Edits to a minibinder against a YdhG-like protein

The target is a YdhG-like domain-containing protein from unclassified Actinomycetota.

Target sequence: MTFADLIAEADAPAAAAITAVLDHARAQVPDLTEGVSYGVAALMYQGRGLIGIGPHAKGYTLFPFSGSIVAAVADQLPGYRLSKGAIGFTAAQQIPVQVVDQIVGLRRAEIEAAH

Starting binder: SKKFFINIVKMFLDMYIDEDPKVSEAELLKEFEEWLKVTFGDDPKLFKKLKKAFKKILKKFEKN

Computed backbone of the complex, before any changes:
């Protein structure tokens, strides 16, 4: 499944919500490509998954591909569907853009530290 | 497909590798089920396949 496939299956508000996440990541991090990480559509940075987005029964799930990033931002996401390495969102309950920017920045730093 | 299920199990295990590595298979499966509900929502057919893949991967660890 690609981001194009995910967006094509989404209604217009959901497609816009997904696109907004991708646009914020692309604006912050240079040289991103689209790929697959752990079977999930992902933006790739230096050969590793930066962030991914997959479908959920009641919306979408953002994957930072990290066991620590959700905990680092959880206090900014009250009432959100959260687990280790997963953040739920919908068109009606989007991840605030400043939190998206933090997630992307933290994951970028992890990738750069691992080489 | 089988590759998809294996990849999802690997994602879970890679995220949990720095926690208590001596956790039993039963406890780890319980954590995986809770993670699946948050990550994918209620989907009994998907969960059945993912739990089957999870147990299969853990049995390979026990052989080594």
């Amino acid at each position: 499944m690609t981001f194009a496939d995910l967006i094509a299956e989404a209604d217009a508000p959901a497609a816009a919500a997904i696109t907004a996440v991708l646009d914020h990541a692309r604006a912050q991090v240079p040289d991103l490509t689209e790929g697959v990480s752990y079977g999930v559509a992902a933006l790739m940075y230096q050969g590793r998954g930066l962030i991914g987005i997959g479908p959920h029964a009641k919306g979408y799930t953002l994957f930072p591909f990290s066991g620590s990033i959700v905990a680092a931002v959880a206090d900014q996401l009250p009432g959100y569907r959260l687990s280790k390495g997963a953040i739920g969102f919908t068109a009606a309950q989007q991840i605030p853009v400043q939190v998206v920017d933090q997630i992307v920045g933290l994951r970028r730093a992890e990738i750069e530290a691992a080489h | 497909s089988k590759k998809f299920f294996i990849n999802i199990v690997k994602m879970f295990l890679d995220m949990y590798i720095d926690e208590d590595p001596k956790v039993s298979e039963a406890e780890l499966l319980k954590e995986f089920e809770e993670w699946l509900k948050v990550t994918f929502g209620d989907d009994p057919k998907l969960f059945k396949k993912l739990k089957k893949a999870f147990k299969k991967i853990l049995k390979k660890f026990e052989k080594n």

All structures and binding effects here are computed, and none has been measured.

The first mutant combines Asn7Leu and Asp14Ser, and predicted binding is essentially unchanged. Both positions lie on the binder's first helix, against target Tyr38. Leu7 rests on that ring as Asn7 does, while the shorter Ser14 gives up the aspartate's hydrogen bond and only grazes it. Either that bond is worth little or the leucine makes up for it. The starting design remains the reference.

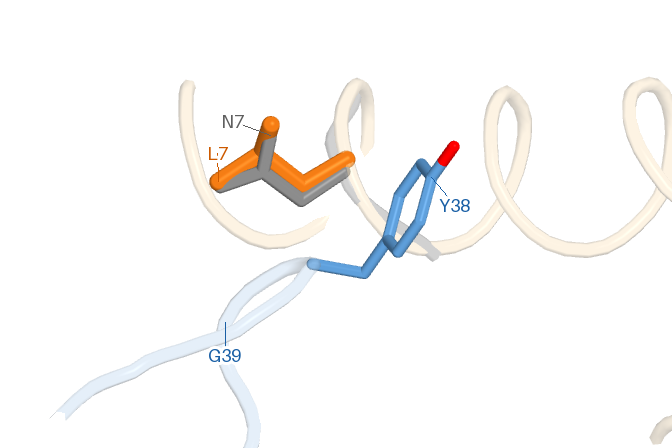
Asn7Leu beside target Tyr38 and Gly39, with the old side chain gray, the new one orange and target residues blue. Only one of the repeated predictions is pictured each time, with dashes for its possible hydrogen bonds; only those that persist from model to model count as bonds in the text.

Phe4Tyr with Phe40Tyr is favored by the calculation and becomes the reference. Position 4, in the first helix, makes no lasting target contact with either ring. At the end of the second helix, Phe40's backbone hydrogen bond to target Ala57 gives way to contact between Tyr40 and target Phe63. That aromatic pairing may help, though the two edits cannot be separated.

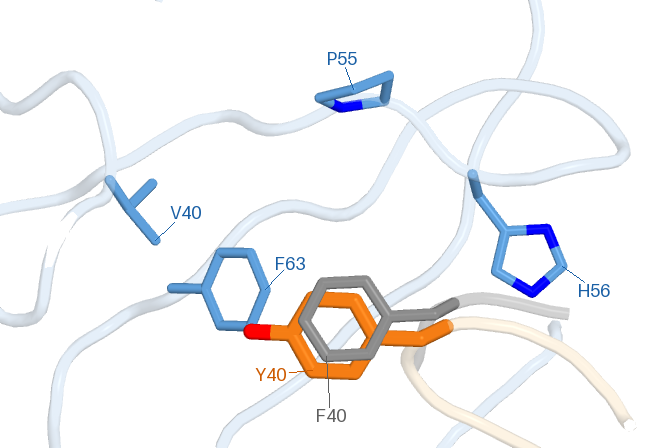
Phe40Tyr with target Val40, Pro55, His56 and Phe63.

Next come Tyr16Val and Trp35Tyr, which are predicted to improve binding and are carried forward. Both withdraw from target Lys84: Val16 loses the tyrosine's contact, and Tyr35, in the second helix, trades the tryptophan's hydrogen bond to the lysine backbone for contact with target Ala86. Binder Thr39 loses its hydrogen bonds, but binder Tyr4, Ile8 and Met11 now reach target Pro55, Phe63 and Phe65, respectively. Smaller side chains plausibly let the first helix settle onto this nonpolar surface.

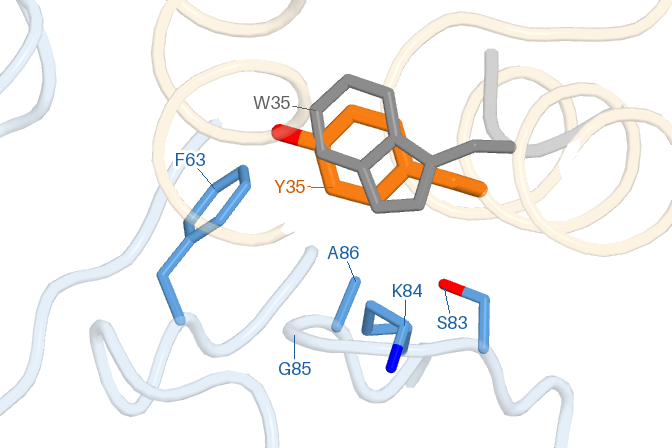
Trp35Tyr with target Phe63 and Ser83 through Ala86.

The calculation strongly disfavors the mutant carrying Met15Pro, Glu19Asn, Glu34Ile and Gly41Ser, and cannot place it reliably. In the reference, Met15 lies against target Ser66, Gly67, Lys84 and Gly85, and Glu19 forms a salt bridge with Lys84. Positions 34 and 41 are peripheral. Proline inside the first helix is the likeliest problem, since it removes a broad contact and a backbone hydrogen-bond donor. These edits are dropped.

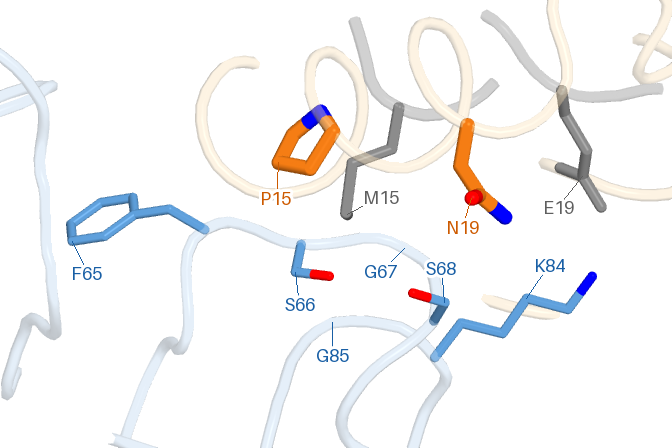
Met15Pro and Glu19Asn with target Phe65 through Ser68, Lys84 and Gly85.

Asn7Gln and Ile8Tyr together are predicted to impair binding, so the reference stands. Gln7 keeps target Tyr38 but loses Gly39, and Tyr8 meets target Phe63 as the isoleucine does. Contacts shift along the helix, with binder Tyr4 leaving target Pro55 and binder Glu19 losing its salt bridge. The larger side chains may push the helix out of place.

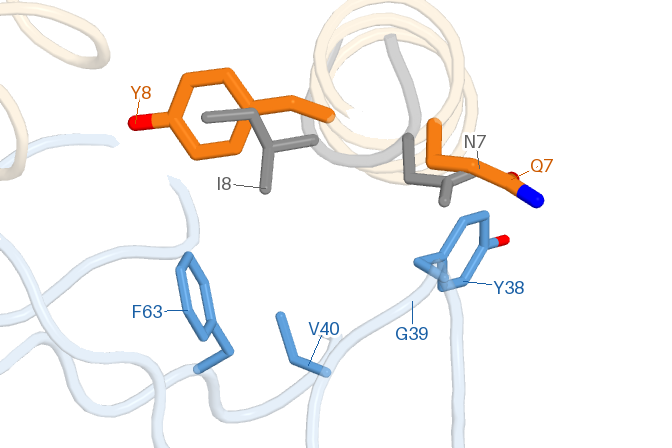
Ile8Tyr and Asn7Gln with target Tyr38, Gly39, Val40 and Phe63.

With Tyr4Lys, Lys37Pro and Val38Pro, predicted binding is severely impaired and no dependable complex emerges. In the reference, Tyr4 contacts target Pro55, and the backbones of Lys37 and Val38 hydrogen-bond to target His56 and Thr61. The valine also nestles among target Arg81, Leu82, Ser83, Ala86 and Ile87. Consecutive prolines probably distort this end of the second helix, and the mutant is discarded.

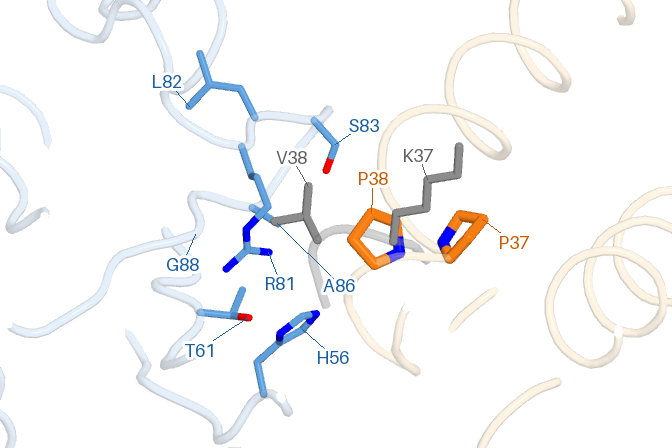
Val38Pro and Lys37Pro, overlaid on the earlier pose, with target His56, Thr61, Arg81 through Ser83, Ala86 and Gly88.

The combination of Met15Ile, Tyr35Phe, Thr39Val and Phe54Tyr is favored by the calculation and takes over as the reference. Ile15 gains target Phe65 while keeping Ser66 and Gly85 and releasing Gly67 and Lys84. Phe35 adds target Phe63 to its Ala86 contact, and Val39 stays against Phe63. Tyr54, in the third helix, is away from the target. Removing the hydroxyls at 35 and 39 should suit a nonpolar patch, though no single edit can take the credit.

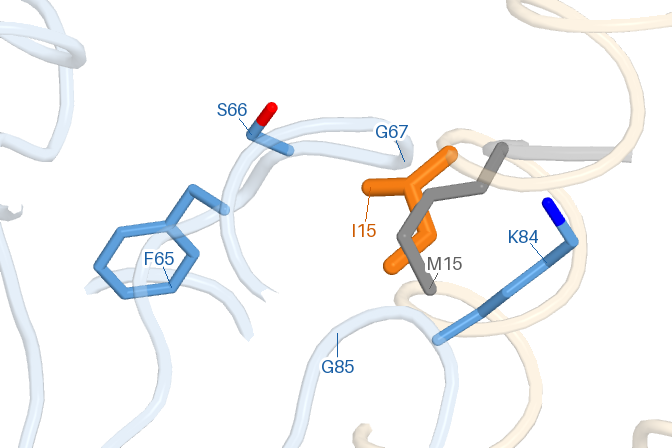
Met15Ile with target Phe65, Ser66, Gly67, Lys84 and Gly85.

A mutant with Ile15Met, Lys22Asp, Tyr40Phe and Asn64Gln is disfavored by the calculation and set aside. The contacts do not explain why. Met15 meets the same target residues as Ile15, either ring at 40 only brushes target His56, and loop positions 22 and 64 stay clear of the target. The more rigid isoleucine may fit better than methionine.

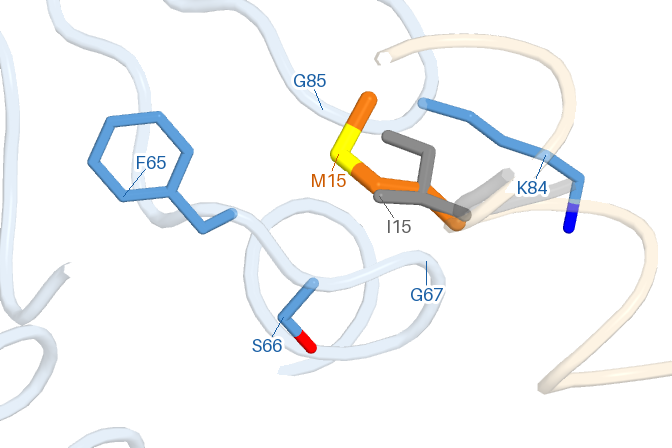
Ile15Met with target Phe65, Ser66, Gly67, Lys84 and Gly85.

Lys10Tyr plus Glu31Asp makes no clear difference to predicted binding, and the reference is kept. Tyr10 lies against target Tyr38, as the lysine does. Asp31, in the second helix, adds a salt bridge to target Lys84, while binder Glu19 comes close to the like-charged target Glu110. These effects may cancel, or an exposed salt bridge may simply contribute little.

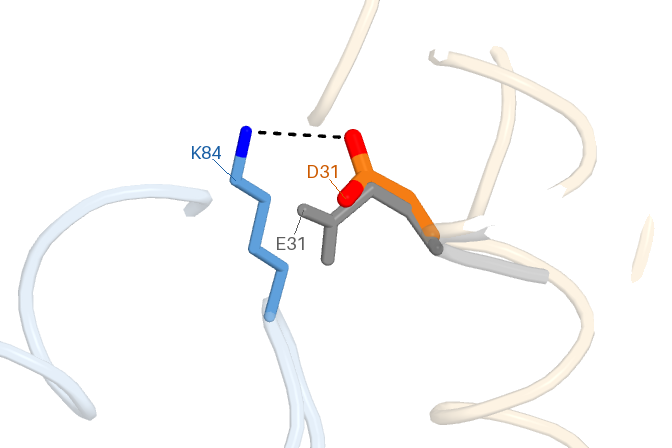
Glu31Asp with target Lys84.

Asn7Asp, Ile8Tyr and Glu31Lys are predicted to impair binding greatly, leaving the binder without a trustworthy position, and are not kept. In the reference, Asn7 sits against target Tyr38 and Gly39, Ile8 skims Tyr38 and Val40, and Glu31 contacts target Lys84. Lys31 would put positive charge beside that lysine, and Tyr8 appears again in a disfavored mutant, so both repulsion and crowding are plausible.

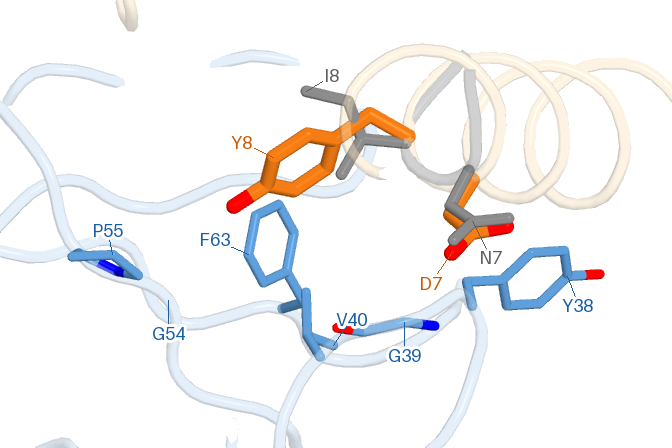
Ile8Tyr and Asn7Asp, overlaid on the earlier pose, with target Tyr38 through Val40, Gly54, Pro55 and Phe63.

The calculation disfavors Ile15Leu with Glu19Asp, so the reference holds. Leu15 keeps target Phe65 and Ser66 but loses Gly85. Asp19 keeps target Gly67, loses Ser68 and gains a salt bridge to Lys84, which is not enough to rescue the mutant. As with methionine, the result hints that isoleucine's branched shape matters at 15.

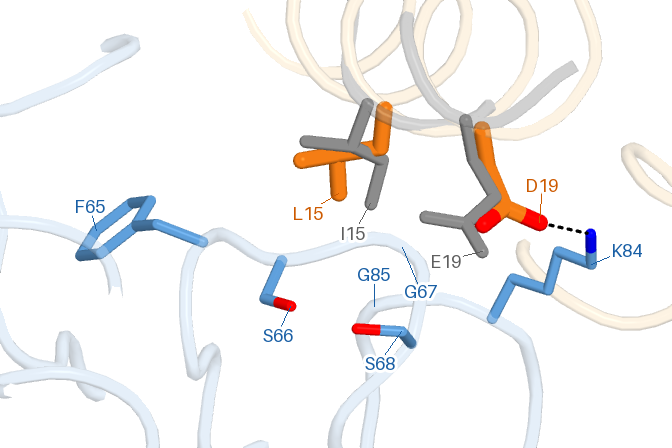
Ile15Leu and Glu19Asp with target Phe65 through Ser68, Lys84 and Gly85.

Tyr4His, Asn7Phe and Tyr40Phe are together predicted to impair binding and are left behind. Tyr4 leans on target Val40, whereas the smaller, more polar His4 only grazes that residue and Gly39. Phe7 reaches the same target Tyr38 and Gly39 as the asparagine, and position 40 remains marginal. Weaker contact at 4 is the most visible change, although it is not isolated.

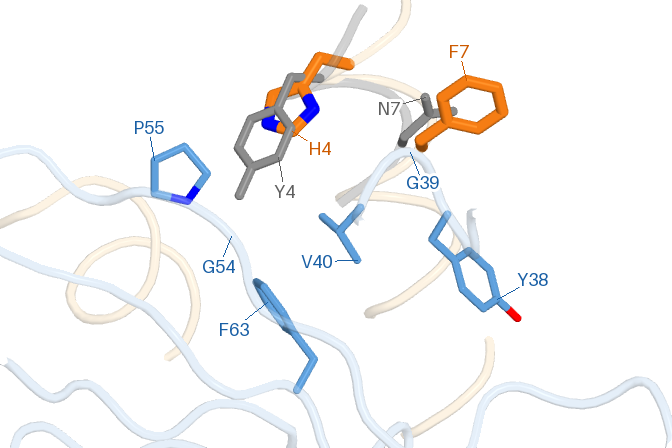
Tyr4His and Asn7Phe with target Tyr38 through Val40, Gly54, Pro55 and Phe63.

For Asp14Glu with Val39Ala, the calculation shows no real preference, and the reference is unchanged. Glu14 preserves the hydrogen bond to target Tyr38, and Ala39 still touches target Phe63. The first helix adjusts, with Tyr4, Ile15 and Val16 gaining contacts and Glu19 leaving target Gly67. Both edited positions seem to tolerate a modest change in size.

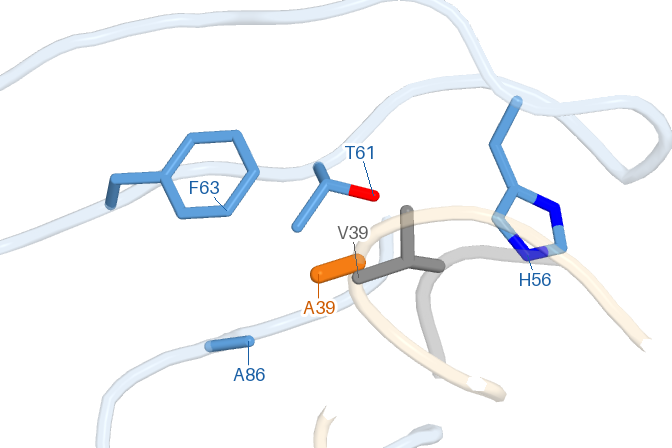
Val39Ala with target His56, Thr61, Phe63 and Ala86.

Lys10Tyr, Asp18Lys and Glu19Asp are predicted to improve binding, and this mutant becomes the reference. Tyr10 lies against target Tyr38, Asp19 retains target Gly67 but not Ser68, and position 18 has no stable target contact before or after. The contacts offer no clear explanation. Tyr10 and Asp19 each appeared earlier without an overall gain, so Lys18 or the combination may matter, perhaps by easing repulsion among the first helix's acidic residues.

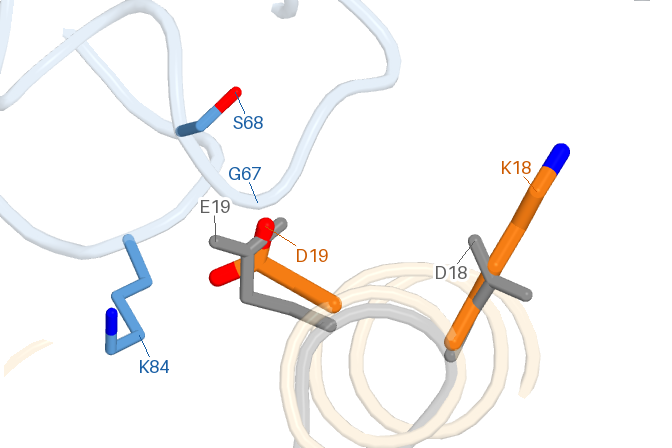
Glu19Asp and Asp18Lys with target Gly67, Ser68 and Lys84.

A mutant bearing Ile15Arg, Val16Ile, Asp19Ser and Phe35Leu is heavily disfavored by the calculation and is dropped. Arg15 hydrogen-bonds to the backbone of target Phe65 but brings its charge close to target Arg107. Leu35 loses the phenylalanine's contact with target Phe63 and only skims Ala86. Ile16 adds target Gly85, while Ser19 loosens from Gly67. Repulsion and the loss of a central aromatic contact could both contribute.

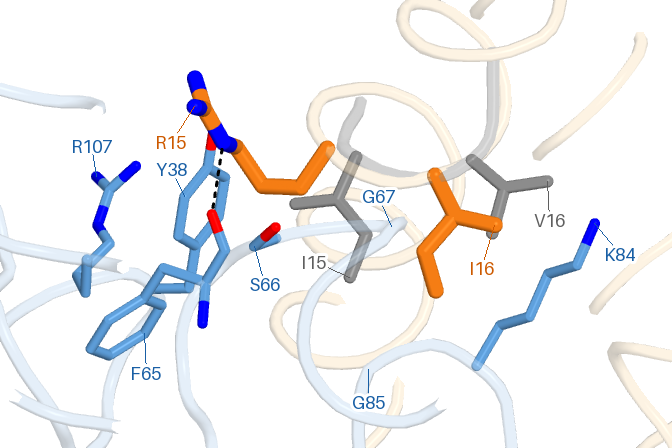
Ile15Arg and Val16Ile with target Tyr38, Phe65 through Gly67, Lys84, Gly85 and Arg107.

Tyr40Phe, Lys55Tyr and Glu62Leu are favored by the calculation, making this the new reference. Phe40 just brushes target His56, where the tyrosine has no lasting contact, and binder Phe35 gains target Gly85. Positions 55 and 62, in the third helix, do not engage the target. Since Tyr40Phe also occurs in two disfavored mutants, an indirect effect of the third helix on the fold is plausible, but the contacts cannot settle it.

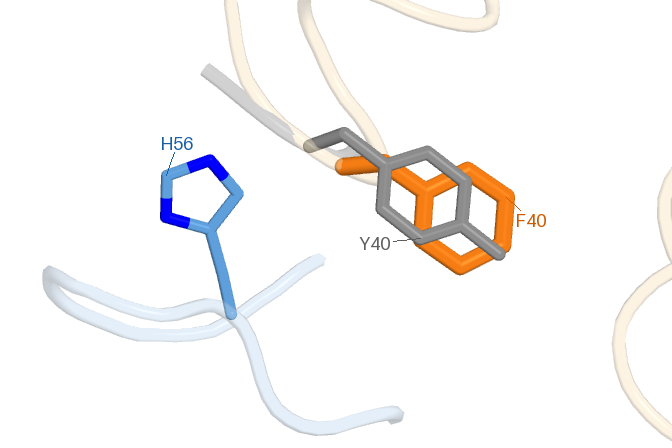
Tyr40Phe with target His56.

Tyr4Arg, Tyr10Arg and Lys18His are predicted to impair binding and are not adopted. Tyr4 lightly touches target Gly39, Val40, Gly54 and Pro55, of which Arg4 keeps only Pro55. Arg10 still lies against target Tyr38, His18 stays off the target, and binder Asn7 loses Gly39. Flexible, charged side chains may seat this end of the helix less well than the tyrosines do.

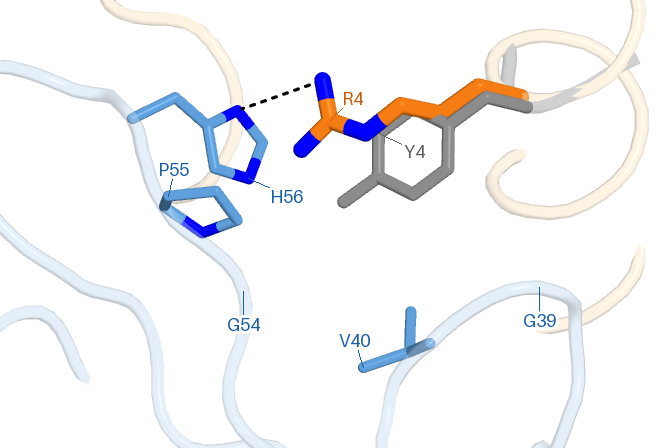
Tyr4Arg with target Gly39, Val40 and Gly54 through His56.

The best design overall is the reference that acquired Tyr40Phe, Lys55Tyr and Glu62Leu. It is predicted to bind far better than the starting design, with a confidently modelled interface.

Final binder: SKKYFINIVYMFLDIVIKDDPKVSEAELLKEFEEFLKVVFGDDPKLFKKLKKAYYKILKKFLKN

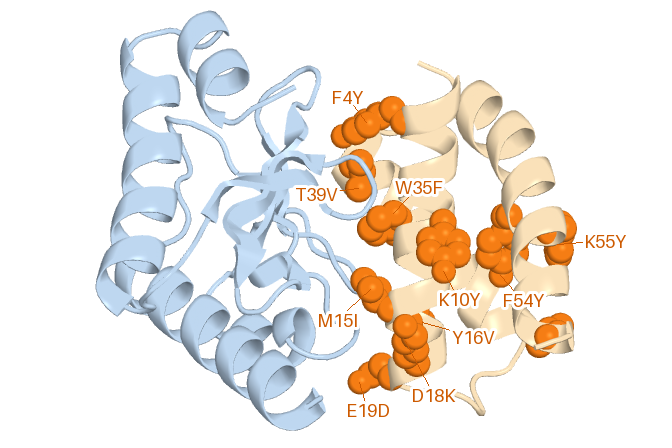
The final complex, with the target pale blue, the binder pale orange and side chains that differ from the start as orange spheres.

Against this target, the predictions favor nonpolar coverage of Phe63 and Phe65 by the binder's first two helices. Binder Ile8, Met11, Phe35 and Val39 gather around target Phe63, with phenylalanine the preferred choice at 35 and a small side chain sufficient at 39. Isoleucine is favored at 15, against target Phe65 and Ser66. Binder Val38 fits among target Arg81, Leu82, Ala86 and Ile87, and the backbone there and at Gly41 hydrogen-bonds to the target.

Target Tyr38 is surrounded by binder Asn7, Tyr10, Met11 and Asp14, with some latitude at 7, 10 and 14. Tyrosine at binder position 4 fares better than histidine or arginine. Near target Lys84, the favored designs have a small nonpolar residue at 16 and acidic ones at 19 and 31, although added salt bridges bring no evident gain.

The predictions argue against prolines in the contacting helices, a bulky ring at binder position 8, and positive charge at 15 or 31, near target Arg107 and Lys84. Because every mutant combines edits, each of these preferences remains an inference.